# Fitting a minibinder to proteasome assembly chaperone 3

A tyrosine on one strand of proteasome assembly chaperone 3, from Sordariomycetes, offers a binder two things at once: a ring to lean on and a hydroxyl for hydrogen bonding. It belongs to the site our 80-residue minibinder is modelled to cover.

Target sequence: MATNQNEVVQVSIPLPRSLDTRIFIRLATQAKALVLSLTTASQEELGAPRPMGSFVYALPDRFNPQQAIATTLFSAESSLEFTTRVAKLVARKTQLPVYVTNSISLESTGMGGTVEEEMEAFKGVAEAIISNLPKTVLPS

Starting binder: MKEIKKFAKEFVRFAKKYGKLPLVENGEEEKLSEEEKALQKEMDDFLKTIHKIFSEGTEEEREYLIYLLQNAEELLKEED

In silico complex, binder last:
């Protein structure tokens, strides 16, 4: 049986209250770390380049295991907070280093990215990531 | 350290130009062109190297790479 090193999961979920835009999630396992890539695209945007967005590195906090420490590597101002929240969540859940790139745009939500729409998007992304974590990276 | 700086320049140039990620789900990988597959592999290779430096490098090497990425615009202005 093939090893599960470099395992990749790719899924998409709807962007909140959007008719045709989806959030695409790529989750890769590399050498006891997780690499997450998040972006939005509509059908018309498939095949077009996307910026990488914000790039955040998170580690679990050894002294406070229900917390994580995040370091911003690149900042795209509009996406940094969302990216940091995702990175910290996954680092806490898996107890592994996590790298997240994120260029999710909330402009195509029903109300253009209200706080409620952002919270709904975060909950959906978090649920999709956690549901698709490989068993090899889940804490015992 | 000169090797880390060269790597960081290459990564930042790549990320600004070809930061696109494949927009497919599992089971749809055949929809990707050969060019898209190559770009995905190149990005994965960059990230693998970053992780190797962060996990196996010295504290000085990690801090230097972080500094370079956080100052990517200045890094791109340098000729070398």
């Amino acid at each position: 049986m093939a090893t599960n090193q470099n395992e990749v999961v790719q899924v998409s979920i709807p962007l909140p209250r959007s008719l045709d835009t989806r959030i695409f999630i790529r989750l890769a396992t590399q050498a006891k770390a997780l690499v997450l890539s998040l972006t939005t695209a509509s059908q018309e945007e498939l095949g077009a380049p996307r910026p990488m967005g914000s790039f955040v590195y998170a580690l679990p906090d050894r002294f406070n295991p229900q917390q994580a420490i995040a370091t911003t590597l690149f900042s795209a101002e509009s996406s940094l907070e969302f990216t940091t929240r995702v990175a910290k969540l996954v680092a806490r859940k898996t107890q592994l280093p996590v790298y997240v790139t994120n260029s999710i745009s909330l402009e195509s939500t029903g109300m253009g990215g209200t706080v409620e729409e952002e919270m709904e998007a975060f909950k959906g992304v978090a649920e999709a990531i956690i549901s698709n974590l490989p068993k090899t990276v889940l804490p015992s | 350290m000169k090797e880390i700086k060269k790597f960081a320049k290459e990564f930042v140039r790549f990320a600004k130009k070809y930061g696109k990620l494949p927009l497919v789900e599992n089971g749809e990988e055949e929809k990707l062109s050969e060019e898209e597959k190559a770009l995905q592999k190149e990005m994965d290779d960059f990230l693998k190297t970053i992780h190797k430096i962060f996990s196996e490098g010295t504290e000085e090497e990690r801090e230097y790479l972080i500094y370079l990425l956080q100052n990517a615009e200045e890094l791109l202005k340098e000729e070398d």

That tyrosine is target Tyr99, and the binder meets it with His51 and Phe54. Binder helices also cover target Met52, Phe55, Leu73 and Phe74, while a binder loop runs past target Arg50, Phe24 and Gln10.

Every structure and outcome here is computed, with no binding experiment behind it. Each candidate adds mutations to the best binder so far, called the reference, and is compared with it.

## Candidate 1: L69F

Q: Is L69F deleterious to binding?

A: No, it is predicted to be advantageous. On binder helix 3, Leu69 rests against target Leu73 and Phe74, and phenylalanine keeps both partners. The larger ring may cover this hydrophobic patch more fully. L69F is carried forward.

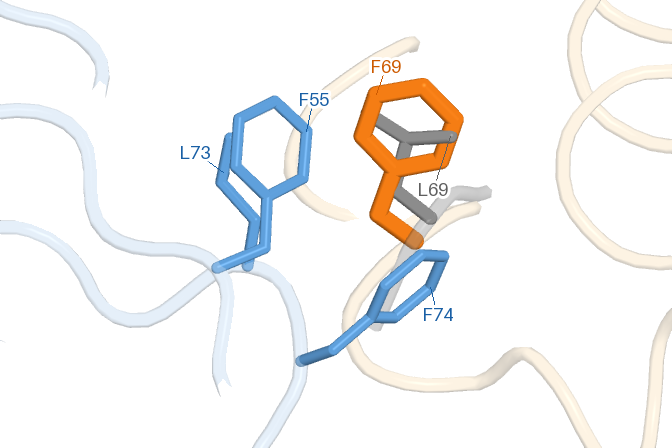
L69F beside target Phe55, Leu73 and Phe74, with the old side chain gray, the new one orange and target residues blue. The close-ups each come from a single predicted structure, whose polar contacts are dashed; only those that persist from model to model count as bonds in the text.

## Candidate 2: L23F/Q70D

Q: Does L23F/Q70D damage the interface?

A: Yes, predicted binding suffers badly. In the binder loop, Phe23 keeps leucine's contacts with target Phe24 and Thr39 and adds Ser37, Leu38 and Arg50. On helix 3, Asp70 loses glutamine's hydrogen bond to the backbone of target Thr72.

The loop gains backbone hydrogen bonds, but helix 1 gives up packing against target Met52 and Phe74. The bulky ring may shift the binder, or the lost bond may matter. Neither mutation is kept.

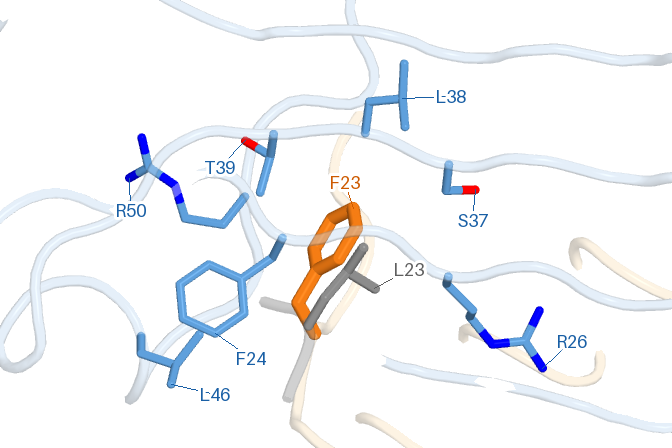
L23F among target Phe24, Ser37, Leu38, Thr39 and Arg50.

## Candidate 3: K20A/A72S

Q: Which binds more tightly, K20A/A72S or the reference?

A: The variant, by prediction. Binder loop residue Lys20 forms a backbone hydrogen bond with target Arg50, but also puts a positive charge beside it. Alanine keeps the bond and the packing, plausibly relieving repulsion. Position 72, on helix 4, only grazes target Phe74 before and after.

Elsewhere, binder Leu21 gains contact with target Arg26, and binder Leu47 with target Val35. Both mutations join the reference, their separate contributions unknown.

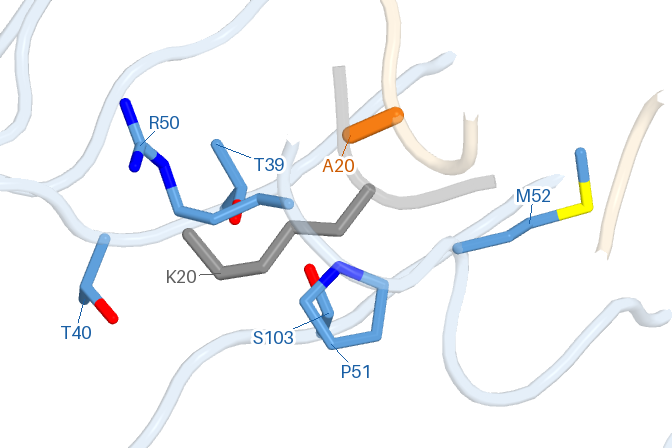
K20A near target Thr39, Arg50, Pro51 and Met52.

## Candidate 4: I50A/F54Y

Q: Does I50A/F54Y make the binder less effective?

A: Yes, far less effective in the model. Both positions lie on helix 2. Ile50 sits against target Phe55, whereas alanine merely brushes target Tyr99. Tyr54 retains target Tyr57 but exchanges Leu73 and Tyr99 for Leu59. Removing bulk while adding a polar hydroxyl probably spoils the hydrophobic fit, and the reference stays.

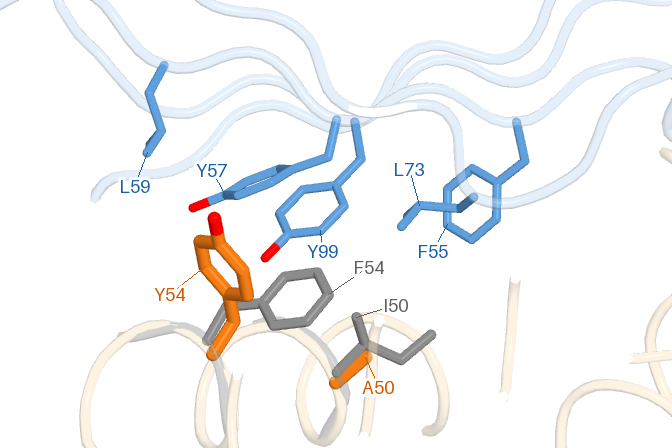
I50A and F54Y with target Phe55, Tyr57, Leu59, Leu73 and Tyr99.

## Candidate 5: P22K/L47R

Q: What happens to binding if P22K/L47R is introduced?

A: Predicted binding decreases sharply. The variant cannot be placed reliably on the target, so its contacts are unknown. In the reference, loop residue Pro22 hardly reaches target Gln10, while Leu47 on helix 2 nestles against target Val35 and Phe55. Burying a charge there could be costly, and losing proline could loosen the loop. The pair is dropped.

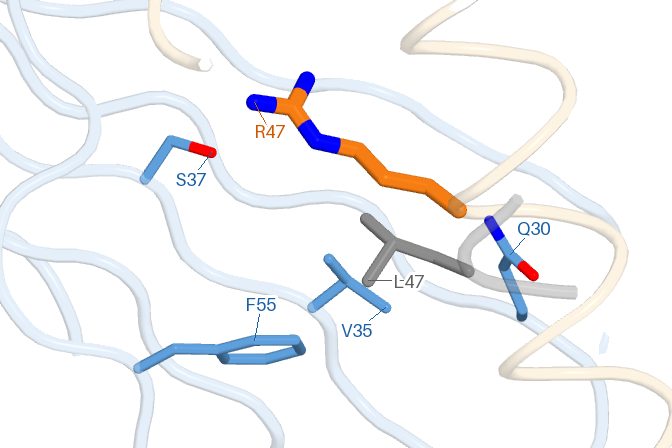
L47R with target Gln30, Val35, Ser37 and Phe55.

## Candidate 6: L23M/L47M

Q: What does L23M/L47M do to affinity?

A: It raises predicted affinity. Met23 in the loop keeps target Phe24 and Thr39, releases Leu46, and reaches Arg26 and Ser37. Met47 on helix 2 holds target Val35 and Phe55 and adds Tyr99. Flexible, unbranched methionines may follow these strands better than leucines, though neither is tested alone.

Polar contacts appear too, including a salt bridge from binder Glu25 to target Arg22 and a hydrogen bond from binder Gln40 to target Gln10. This becomes the reference.

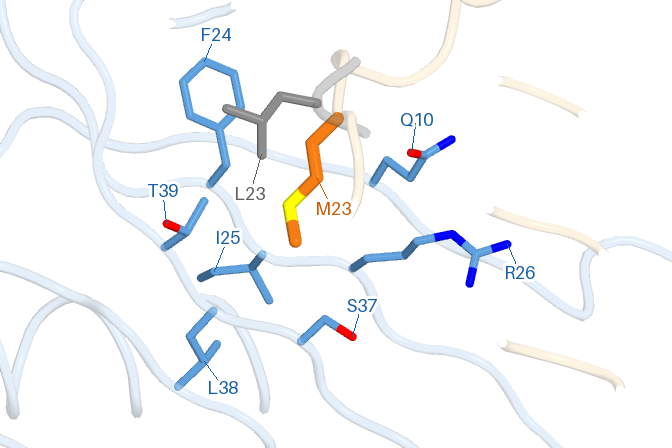
L23M with target Phe24, Arg26, Ser37 and Thr39.

## Candidate 7: N26S

Q: Is N26S harmful to binding?

A: No, it is predicted to be neutral. Serine preserves this loop position's hydrogen bonds to the backbone of target Gln10, which may be why it is tolerated. Packing against that residue disappears, as does binder Glu25's salt bridge. The reference keeps Asn26.

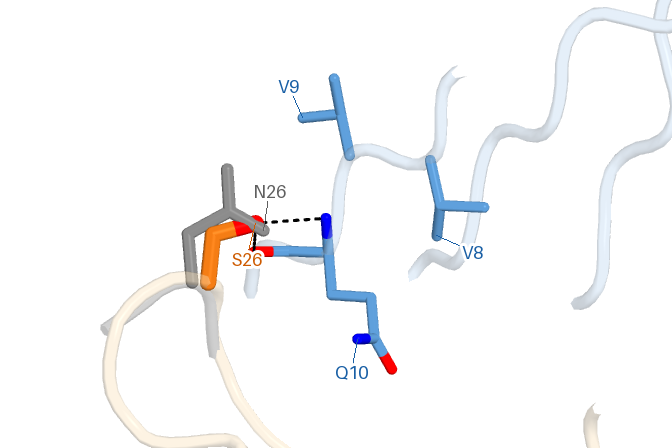
N26S alongside target Val8, Val9 and Gln10.

## Candidate 8: Y18V/I66A

Q: Would Y18V/I66A hurt the interface?

A: No, binding is expected to hold. Position 18 on helix 1 only skims target Arg50 either way. On helix 3, alanine gives up most of Ile66's contact with target Thr71 and Leu73. New packing elsewhere, including binder Gln70 against target Leu73, may compensate. The reference is unchanged.

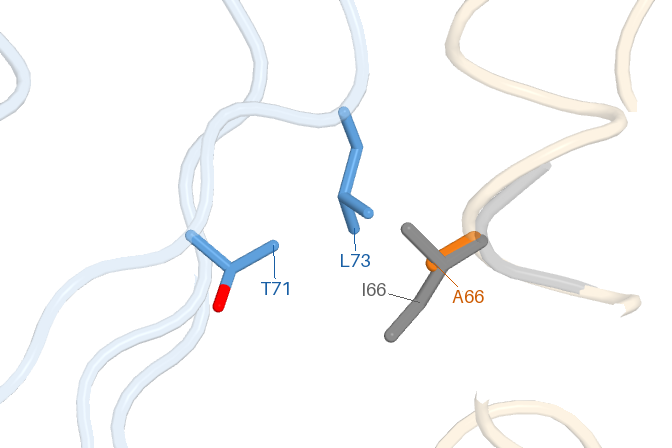
I66A beside target Thr71 and Leu73.

## Candidate 9: Q40R/D44N

Q: Between Q40R/D44N and the reference, which holds the target more tightly?

A: Neither; the predictions look equivalent. On helix 2, Arg40 keeps the hydrogen bond to target Gln10 but brings positive charge near target Arg26. Asn44 loses the salt bridge to that arginine and a backbone hydrogen bond with target Gln30. A new bond from binder Glu29 to target Gln10 may offset this, or these polar contacts may contribute little. Neither mutation is adopted.

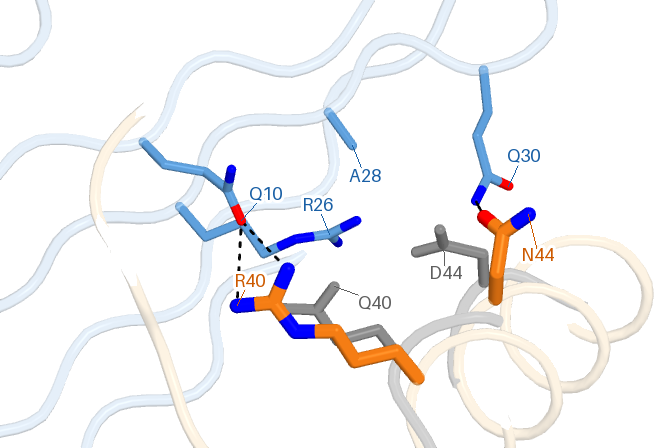
Q40R and D44N with target Gln10, Arg26 and Gln30.

## Candidate 10: F11I

Q: Does F11I leave the binder less able to bind?

A: Yes, much less, according to the prediction. Phe11 on helix 1 lies against target Met52, Phe55 and Phe74, while isoleucine makes no lasting contact. Binder Met43 also loses target Met52. The shorter, branched side chain apparently cannot span the patch as the ring does. Phe11 stays.

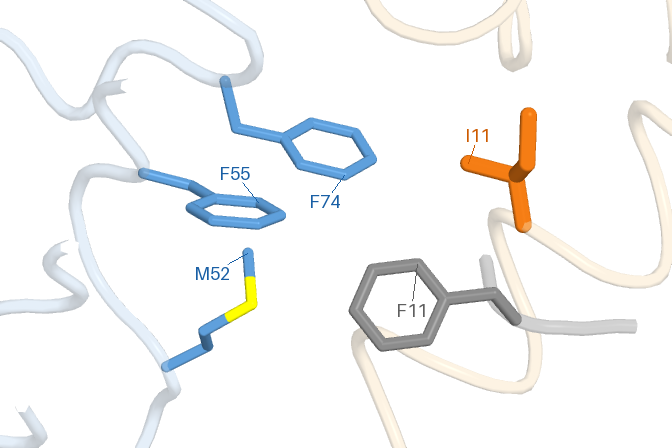
F11I with target Met52, Phe55 and Phe74.

## Candidate 11: D44S/F54W

Q: Suppose D44S/F54W goes in: how does binding respond?

A: Computed binding falls steeply. On helix 2, Ser44 loses aspartate's bonds to target Arg26 and Gln30, and Trp54 keeps target Tyr57 but loses Leu73 and Tyr99. Binder His51 also loses its bond to the backbone of target Ala31. Since candidate 9 tolerates replacing Asp44, the oversized tryptophan is the likelier cause. The pair is discarded.

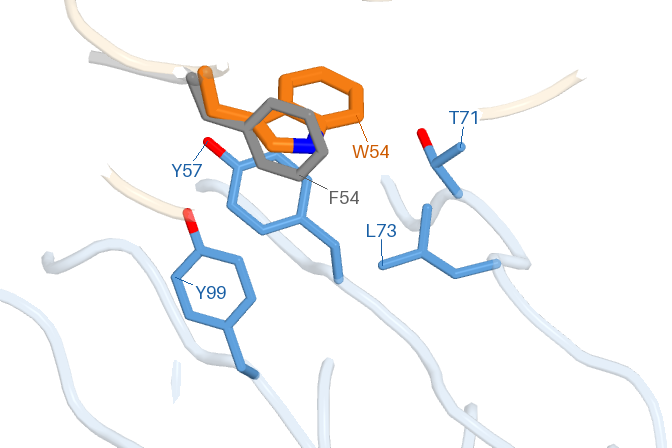
F54W among target Tyr57, Thr71, Leu73 and Tyr99.

## Candidate 12: A15F/V24N

Q: How does A15F/V24N affect affinity?

A: It reduces modelled affinity. On helix 1, Phe15 adds target Phe74 and Thr101 to alanine's contact with Met52. Loop position 24 stays at the fringe of the interface, but its neighbours slip: Met23 loses target Thr39, and Glu25 loses target Ser12. The added packing seemingly fails to repay the disturbed loop, and the reference stands.

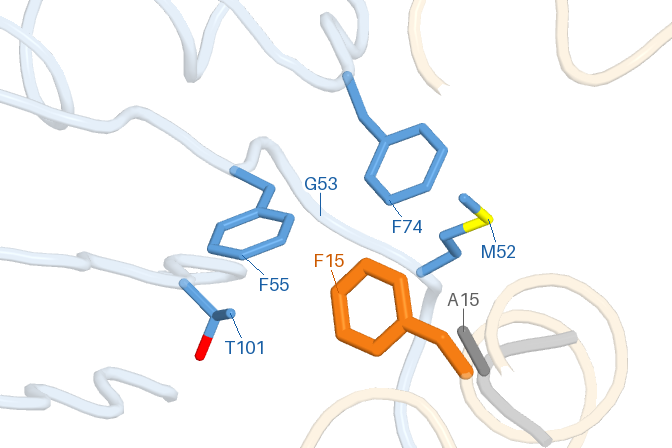
A15F near target Met52, Phe55, Phe74 and Thr101.

## Candidate 13: F11E/L21R

Q: Is F11E/L21R detrimental to binding?

A: Yes, it is predicted to be severely so. Glu11 abandons helix 1's ring contacts with target Met52, Phe55 and Phe74, a surface ill suited to a charge. In the loop, Arg21 replaces a lightly touching leucine and hydrogen bonds to target Ser37, but presses against the like-charged target Arg26. Judging from F11I, losing the ring could be explanation enough. Both mutations are left behind.

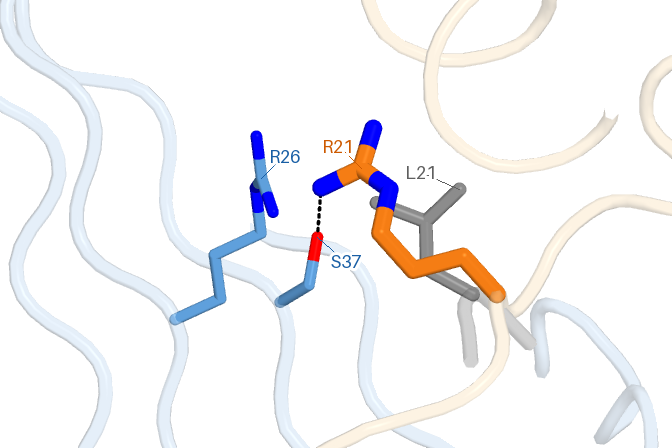
L21R beside target Arg26 and Ser37.

## Candidate 14: A15V/F54Y

Q: Does the interface suffer with A15V/F54Y?

A: Yes, binding is expected to weaken. Val15 on helix 1 keeps target Met52 and adds Phe74, yet binder Phe11 and Met43 both lose that methionine. On helix 2, Tyr54 holds target Tyr57 and Tyr99 but again loses Leu73. Crowding at position 15, the new hydroxyl, or both could be responsible. The reference remains.

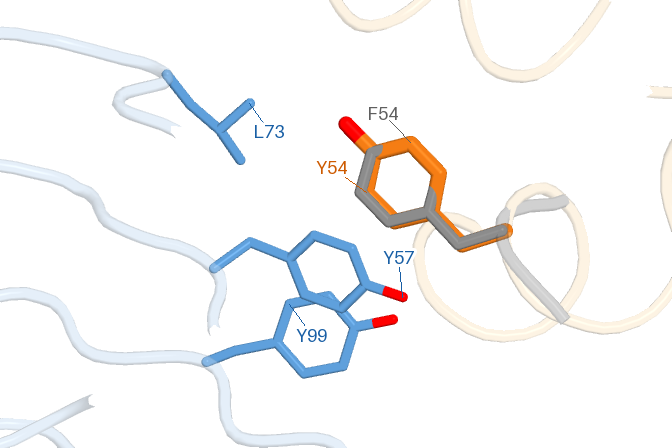
F54Y with target Tyr57, Leu73 and Tyr99.

## Candidate 15: H51D/F69M

Q: Which is the tighter binder, H51D/F69M or the reference?

A: Neither, as modelled. Asp51 on helix 2 loses histidine's contacts with target Ala31, Ala33 and Pro97, but still touches and hydrogen bonds to Tyr99. Met69 on helix 3 keeps the ring's partners, target Phe55, Leu73 and Phe74. The surviving contacts may be the ones that matter. The reference retains His51 and Phe69.

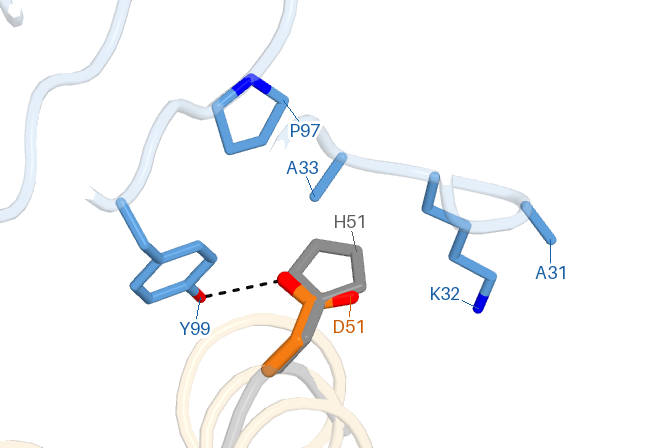
H51D with target Ala31, Ala33, Pro97 and Tyr99.

## Candidate 16: D44G

Q: What effect does D44G have on affinity?

A: It leaves predicted affinity about where it is. Glycine removes this helix 2 position's salt bridge to target Arg26 and its bond with target Gln30. Binder Glu25's bridge to target Arg22 goes too. These charge pairs seem dispensable, perhaps because water competes for them. D44G is not carried forward.

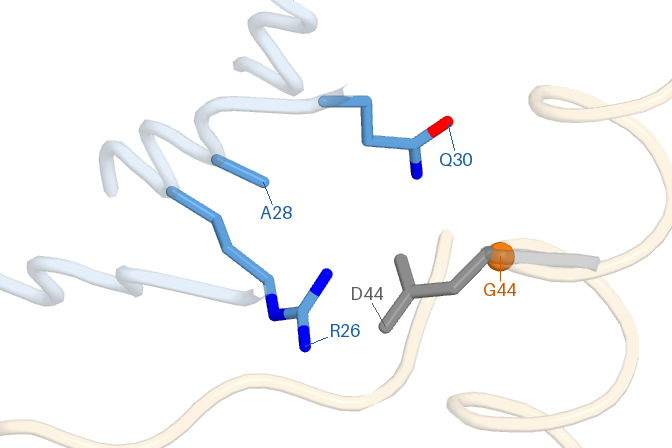
D44G near target Arg26, Ala28 and Gln30.

## What this target wants

The best design is candidate 6, which carries K20A/L23M/L47M/L69F/A72S. Its interface is confidently modelled, and it is predicted to bind far better than the starting design.

Final binder: MKEIKKFAKEFVRFAKKYGALPMVENGEEEKLSEEEKALQKEMDDFMKTIHKIFSEGTEEEREYLIYLFQNSEELLKEED

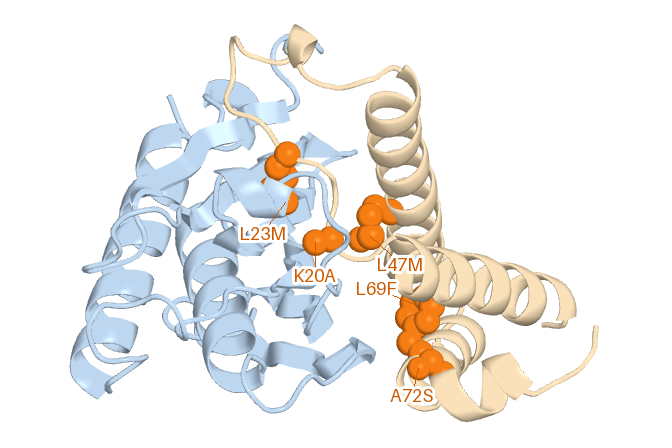
The final complex, with the target pale blue, the binder pale orange and the side chains that differ from the start as orange spheres.

Above all, the predictions favor well-fitted hydrophobic cover for target Met52, Phe55, Leu73, Phe74 and Tyr99. On the binder, that means phenylalanine at 11 and probably at 54, where every candidate with tyrosine or tryptophan fares worse, though always alongside another mutation. Position 69 prefers phenylalanine to leucine and appears to accept methionine. Methionines at 23 and 47 are favored as a pair, and Ile50 is safest retained.

In the binder loop, the predictions favor keeping the backbone hydrogen bonds to target Arg50 and Gln10, with a small, uncharged residue at 20, a change tested only together with A72S. Binder positions 18, 26, 40, 44, 51 and 66 show room for substitution.

The changes to avoid are losing the ring at 11 and, less certainly, placing a charge at 47, enlarging Ala15, or pairing a ring at 23 with the loss of Gln70. Extra contacts at one position are a poor bargain in these predictions when packing comes loose across the hydrophobic patch.